# Fitting a minibinder to a GCN5-related N-acetyltransferase

A tryptophan offers its broad ring to a binder on this GCN5-related N-acetyltransferase from Actinomycetes, at a site where nonpolar side chains mingle with arginines.

The target sequence: MADRARLLSRYRELVLDELPRQARAEGWVVTADHCFGRIVLDHAVQARWYDVLDRRRSPAFAQLDDDRLAAAVALAERIAAEGDPLLRELDAQSLAWRGKRAGGRARPA

The starting minibinder, 78 residues long: DEIEAALEEFIRNGGDEEDDAELFVDNYYIKRRRRAAAATAATLSDDDEDNVAAIQALRRRMYPTWRRLLRRHRRRLR

Predicted starting complex, target first:
């Protein structure tokens, strides 16, 4: 099992720094650090993260157990390697858990 | 000021829900803490109870401004 401190550090490097930088340079579908956080957290819990995680614990990613944190980091690394095509797919699923579509309003029920 | 400018940019990027705002505040704190550490050449711990309390305090400070700016933004879009 990967060391938790290393996973936390890697999450911050990817989500706060590397992914936003790549996204701006290449014109990806989302570029803001909070959007990458939304995406990797949603996929780590397979739902809207806000409905699963405790909102009184901060920062949100730090409350993931080791397995979910490792999954979030692995997904962030995949986004860095594969780029916008994967990101668009993941973003669409993240928004779908909220009843939304990319750049639009909530979908009809 | 710096907080208002950051929140205006957040809103322009679609930051209109509390889950987005919570992640934005988390990340804002972490980046601000890293800037402060670089300015003093200090090394910061990545964990601990001090980070939780500091993030919660920043949330209490930023959320009223975020809600006020978001209401203004929504009025302009009507």
């Amino acid at each position: 099992m990967a060391d938790r401190a290393r996973l936390l550090s890697r999450y911050r490097e990817l989500v706060l720094d590397e992914l936003p930088r790549q996204a701006r340079a290449e014109g990806w579908v989302v570029t803001a650090d909070h959007c990458f956080g939304r995406i990797v957290l949603d996929h780590a819990v397979q739902a809207r993260w806000y409905d699963v995680l405790d909102r009184r614990r901060s920062p949100a990613f730090a409350q993931l157990d080791d397995d979910r944190l490792a999954a979030a980091v692995a997904l962030a690394e995949r986004i860095a390697a594969e780029g916008d095509p994967l990101l668009r797919e993941l973003d669409a699923q993240s928004l779908a858990w909220r009843g939304k579509r990319a750049g639009g309003r909530a979908r009809p029920a | 000021d710096e907080i208002e400018a950051a929140l205006e940019e957040f809103i322009r990027n679609g930051g209109d829900e509390e889950d987005d705002a919570e992640l934005f505040v988390d990340n804002y704190y972490i980046k601000r803490r890293r800037r402060a550490a670089a300015a003093t050449a200090a090394t910061l711990s990545d964990d601990d109870e001090d980070n939780v309390a500091a993030i919660q305090a920043l949330r209490r400070r930023m959320y009223p401004t975020w809600r006020r700016l978001l209401r203004r933004h929504r009025r302009r879009l009507r």

Nobody has measured binding here, so every structure and outcome is a computed prediction.

That tryptophan is the target's W49. From the binder's second helix, L23 rests against it and against target H34, G37, R38 and L41. Binder helix 3 reaches target R12, while helix 4 follows the target loop from R55 to P59. Each mutant is compared with the working design, the best so far.

## The rim and the target loop

What happens with E17Y+I55F, which puts aromatic rings in a binder loop and in helix 4?

Result: Predicted affinity is lower, and the starting design stays. Binder E17 gives up its salt bridge to target K100, and the tyrosine finds no lasting partner. Nearby, binder E18 loses its hold on target Y50. The phenylalanine meets target S58 and P59 just as isoleucine does. The lost bridge is a plausible cause, but neither mutation is tested alone.

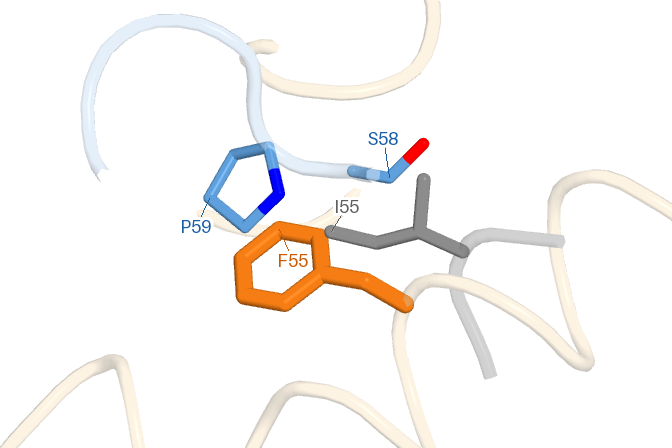
I55F beside target S58 and P59, with the old side chain gray, the new one orange and target residues blue. Dashes in these pictures mark polar contacts in a single prediction; the text goes by what most predictions agree on, which may be fewer bonds.

How does a small polar side chain fare in helix 4, with V52S?

Result: This mutant has higher predicted affinity and becomes the working design. Valine only grazes target S58, whereas serine sits against it and hydrogen bonds to its backbone. Binder Q56 also gains a bond to the backbone of target R55. Loops often leave backbone groups unpaired, which probably suits a hydroxyl here.

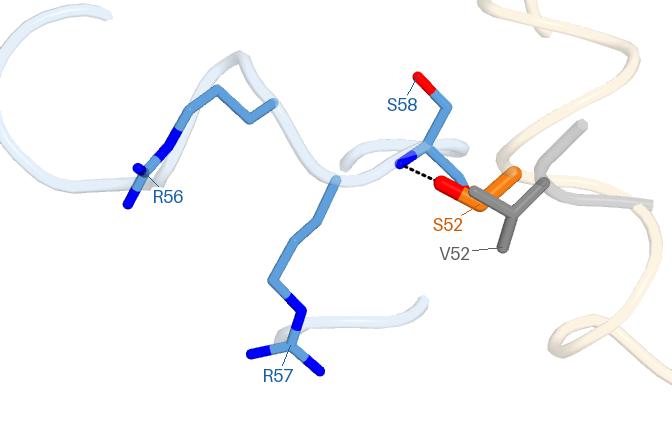
V52S beside target R56, R57 and S58.

What about reversing a charge farther along that helix, with R61E?

Result: Predicted affinity is about the same, so arginine stays. Neither side chain keeps contact with the target, which may be why the charge matters little.

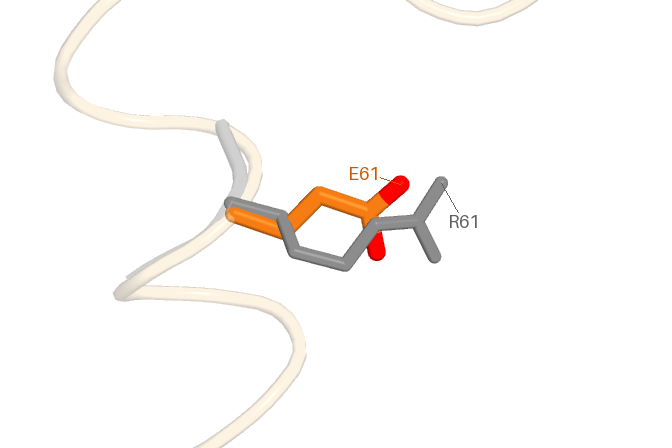
R61E, with no target residue near enough to draw.

## Around the target's R12

Suppose an aspartate in binder helix 3 becomes leucine: what does D50L do?

Result: Predicted affinity is higher, and D50L is carried forward. The aspartate has no steady partner, but leucine nestles among target L8, R12, P59 and F61. Covering this largely nonpolar patch is the likely benefit. The salt bridges also rearrange, with binder E49 replacing binder D48 at target R12, and binder R34 leaving target D17 to lie near R12.

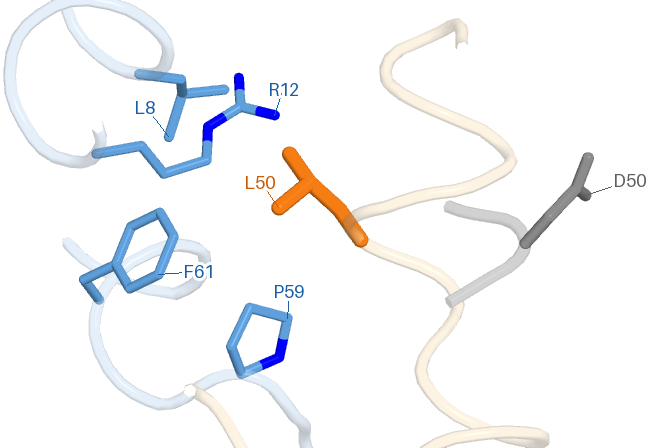
D50L among target L8, R12, P59 and F61, with the old binder laid onto the new pose.

And if the neighbouring glutamate turns positive, with E49K?

Result: The mutant comes out lower in predicted affinity and is dropped. The salt bridge from this position to target R12 disappears, and binder D46 and L50 lose touch with that arginine too. Lysine may repel R12, disturbing more than its own contact.

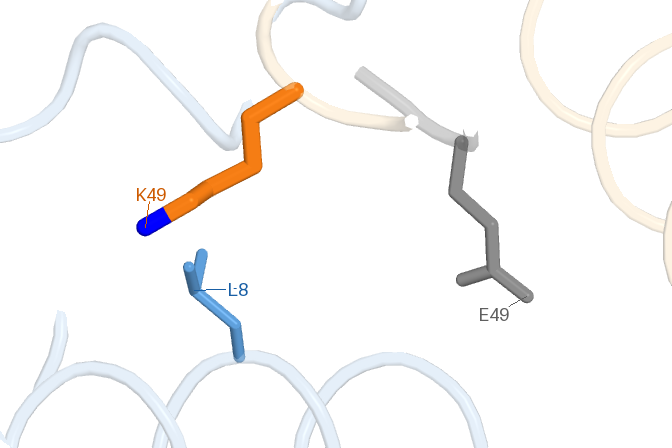
E49K near target L8, with the old binder laid onto the new pose.

What follows when arginines in binder helices 2 and 4 become aromatic, in R34Y+R59W?

Result: Lower predicted affinity follows, so both arginines stay. Binder Y34 replaces a close approach of like charges with a hydrogen bond to target R12, though binder L50 loses contact with that residue. Binder W59 forfeits the arginine's bond to the backbone of target R55. The losses may outweigh the gain, but the blame cannot be divided.

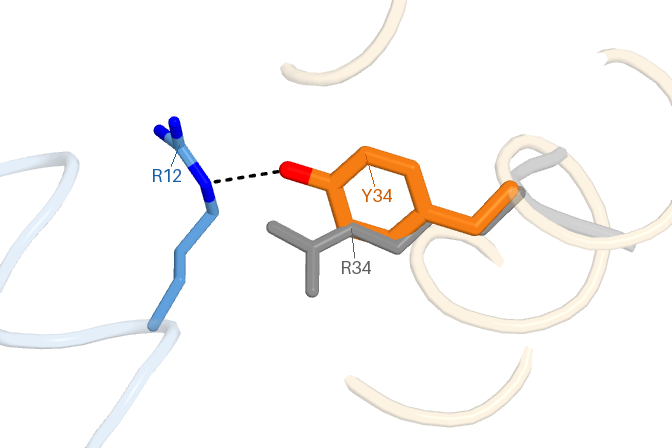
R34Y beside target R12.

## The first two helices and the W49 patch

How does the design respond to E8L+Y29H, in binder helices 1 and 2?

Result: Predicted affinity hardly moves, and neither mutation is kept. Both positions lack steady target contacts before and after.

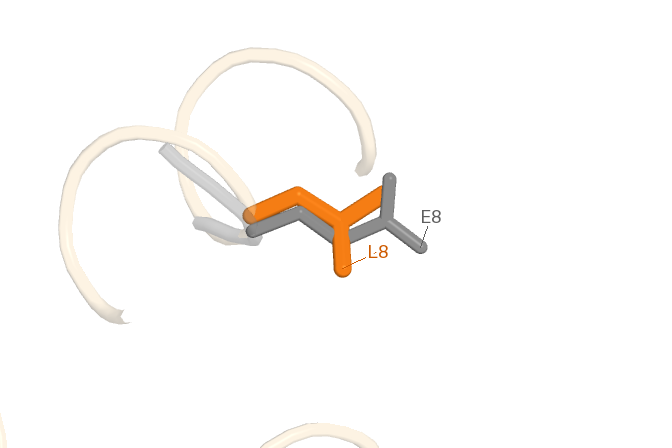
E8L, with no target residue near enough to draw.

What do you expect from D19E+A36R, which lengthens an acid and adds an arginine in helix 2?

Result: The pair gives higher predicted affinity, and both join the working design. Like the aspartate, binder E19 lies against target W49 and Y50 and pairs with R98. It also leans on R98 and adds a salt bridge to target R48. Binder position 36 has no steady contact either way. Glutamate's extra reach is a tempting explanation, although its effect is not isolated.

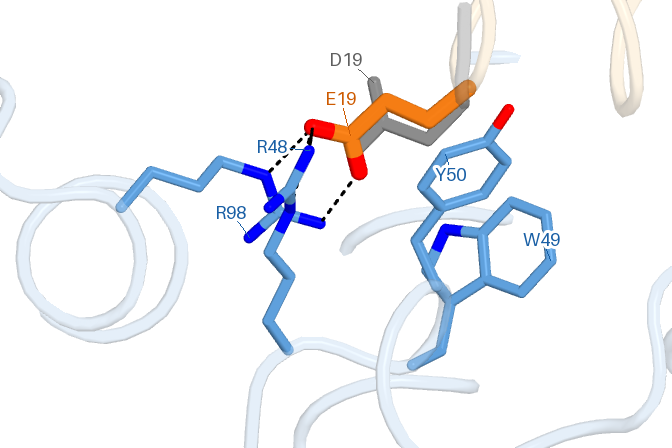
D19E among target R48, W49, Y50 and R98.

What if the next acid in helix 2 becomes leucine, with D20L?

Result: Predicted affinity is far lower, and aspartate stays. Binder D20 rests against target H34, and in the starting design it also pairs with target R38. The mutant cannot be placed on the target reliably, so there are no new contacts to interpret. A small acid presumably suits this histidine and arginine neighbourhood better than a hydrocarbon does.

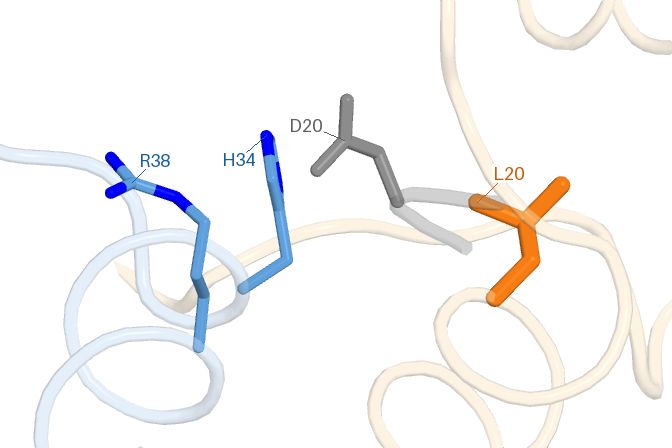
D20L near target H34 and R38, with the mutant laid onto the earlier design's pose.

## Charged positions across the binder

How does E49L, a neutral replacement in helix 3, compare?

Result: Predicted affinity is roughly unchanged, and glutamate remains. Leucine merely brushes target R12, so the salt bridge looks dispensable. This suggests that lysine's cost at this position comes from adding positive charge.

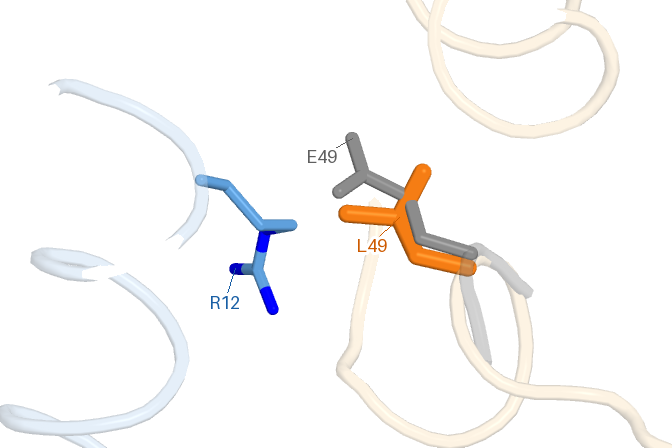
E49L beside target R12.

What does a ring do elsewhere in helix 3, with D46Y?

Result: With tyrosine, predicted affinity is lower, so the mutation is set aside. The ring settles against target A5 and S9, but the aspartate's salt bridge to target R12 is gone, and binder L50 loses target L8 and R12. The new contacts apparently fail to repay those losses.

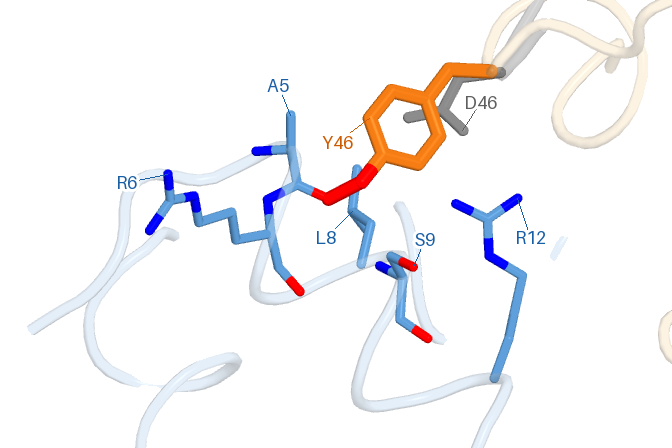
D46Y among target A5, R6, L8, S9 and R12.

Where does E19D+E22F lead, shortening one acid in helix 2 and making another aromatic?

Result: Predicted affinity stays about level, and the working design stands. Binder F22 keeps the glutamate's contacts with target Y50 and R55 and adds W49 and A60. Binder D19 still pairs with target R48 and R98, so reaching R48 does not require glutamate. The mutations could each be neutral or could offset one another.

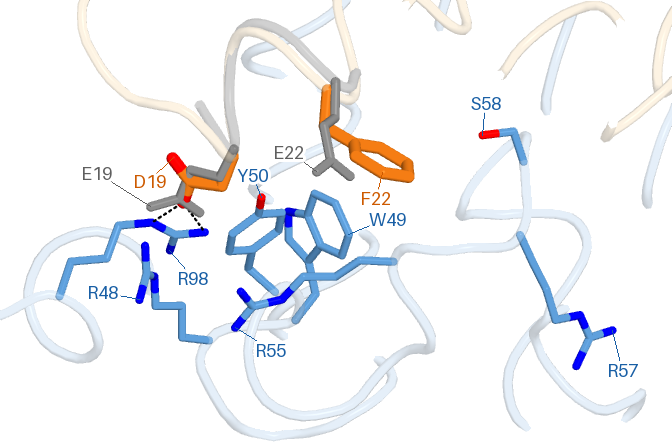
E19D+E22F with target R48, W49, Y50, R55 and R98 among the residues drawn.

Binder R34, in helix 2, lies close to the like charge of target R12, so what does R34D do?

Result: It gives lower predicted affinity and is not kept. The repulsion goes, but the short aspartate finds no steady partner. Binder E49 loses its bridge to target R12, and binder L50 loses target L8 and R12. The arginine may help hold this region in a favorable arrangement, though its own contacts do not show how.

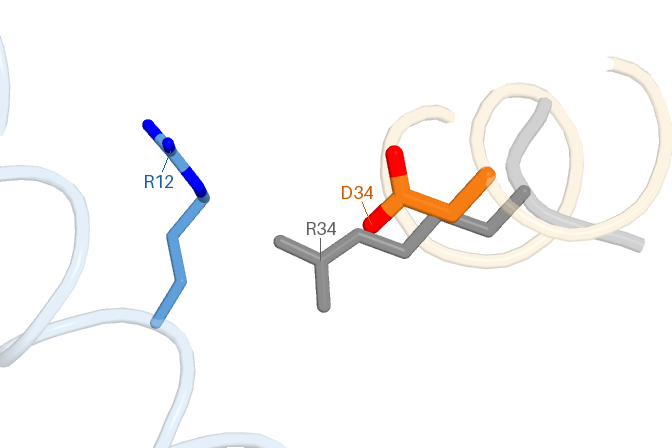
R34D near target R12.

What happens when leucines replace acids in helices 1 and 2 together, in E8L+D20L?

Result: Predicted affinity is far lower, and the pair is discarded. In the working design, binder D20 touches target H34 while binder E8 has no steady partner. The mutant yields no trustworthy placement, echoing D20L alone.

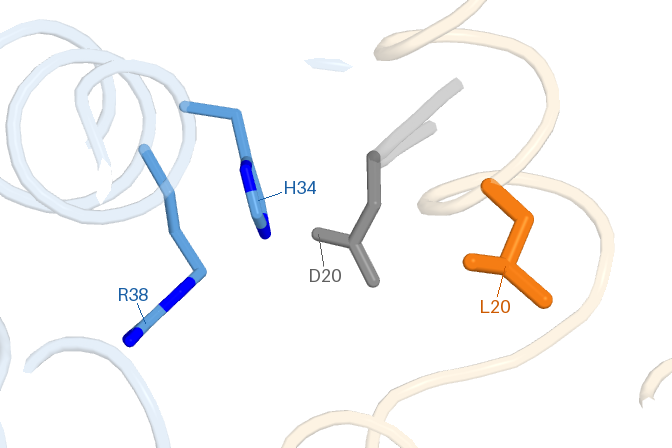
D20L near target H34 and R38.

And E8L by itself?

Result: There is no appreciable change in predicted affinity, and glutamate stays. Neither side chain engages the target, which points to D20L as the source of the pair's large loss.

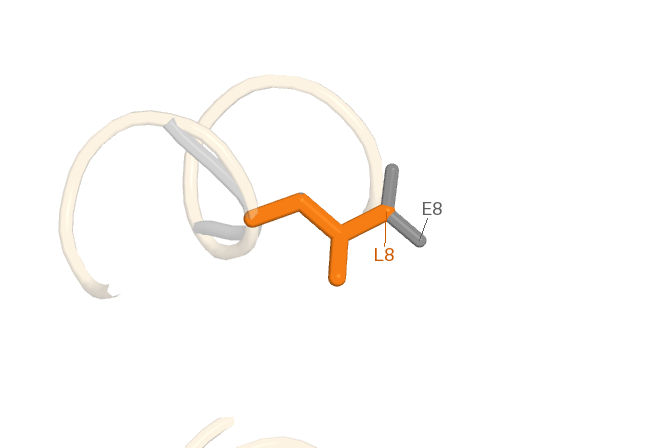
E8L, with no target residue close enough to show.

What about D47E+E49L, lengthening one acid in helix 3 and removing another?

Result: This mutant is far lower in predicted affinity and is rejected. Binder position 47, previously free, now skims target R57, S58, P59 and A62, while binder L49 cannot keep the bridge to target R12. Farther off, binder D26 loses its bond to the backbone of target A60. Since E49L alone changes little, D47E or the combination seems responsible, though the contacts do not fully explain so large a drop.

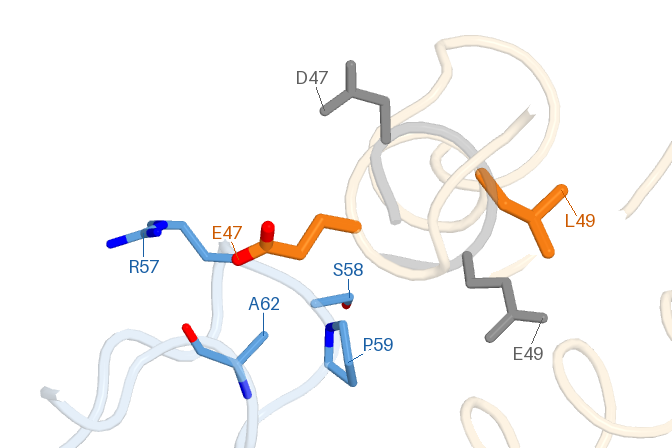
D47E+E49L near target R57, S58, P59 and A62, with the old binder laid onto the new pose.

## The whole interface

The best design carries D19E+A36R+D50L+V52S. Its predicted affinity is far higher than the starting design's, and its interface is modelled with confidence.

Its sequence: DEIEAALEEFIRNGGDEEEDAELFVDNYYIKRRRRRAAATAATLSDDDELNSAAIQALRRRMYPTWRRLLRRHRRRLR

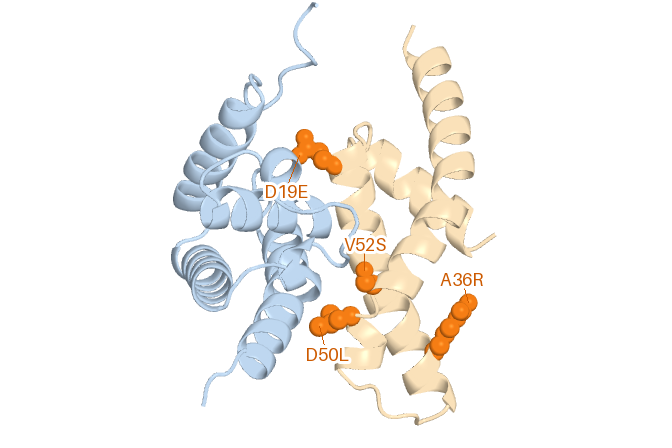
The final complex, with the target pale blue, the binder pale orange and side chains that differ from the start as orange spheres.

So what does this target want? The predictions favor a leucine at binder position 50 to cover the patch around target L8 and F61, and a serine at 52 to join binder Q56 and R59 in hydrogen bonding to the target loop. Binder L23 and I30 supply the nonpolar core, with D26, N27 and K31 adding polar links, though none of these is varied.

Around that core, the predictions favor acids facing basic residues: glutamate or perhaps aspartate at binder 19 for target R48 and R98, aspartate at 46 for target R12, probably glutamate at 17 for target K100, and especially aspartate at 20 beside target H34.

They also favor keeping binder R34 and avoiding leucine at 20, lysine at 49 and the D47E+E49L pair. Trading a charged residue's salt bridge or backbone hydrogen bond for an aromatic ring accompanies lower predicted affinity in every mutant that does so.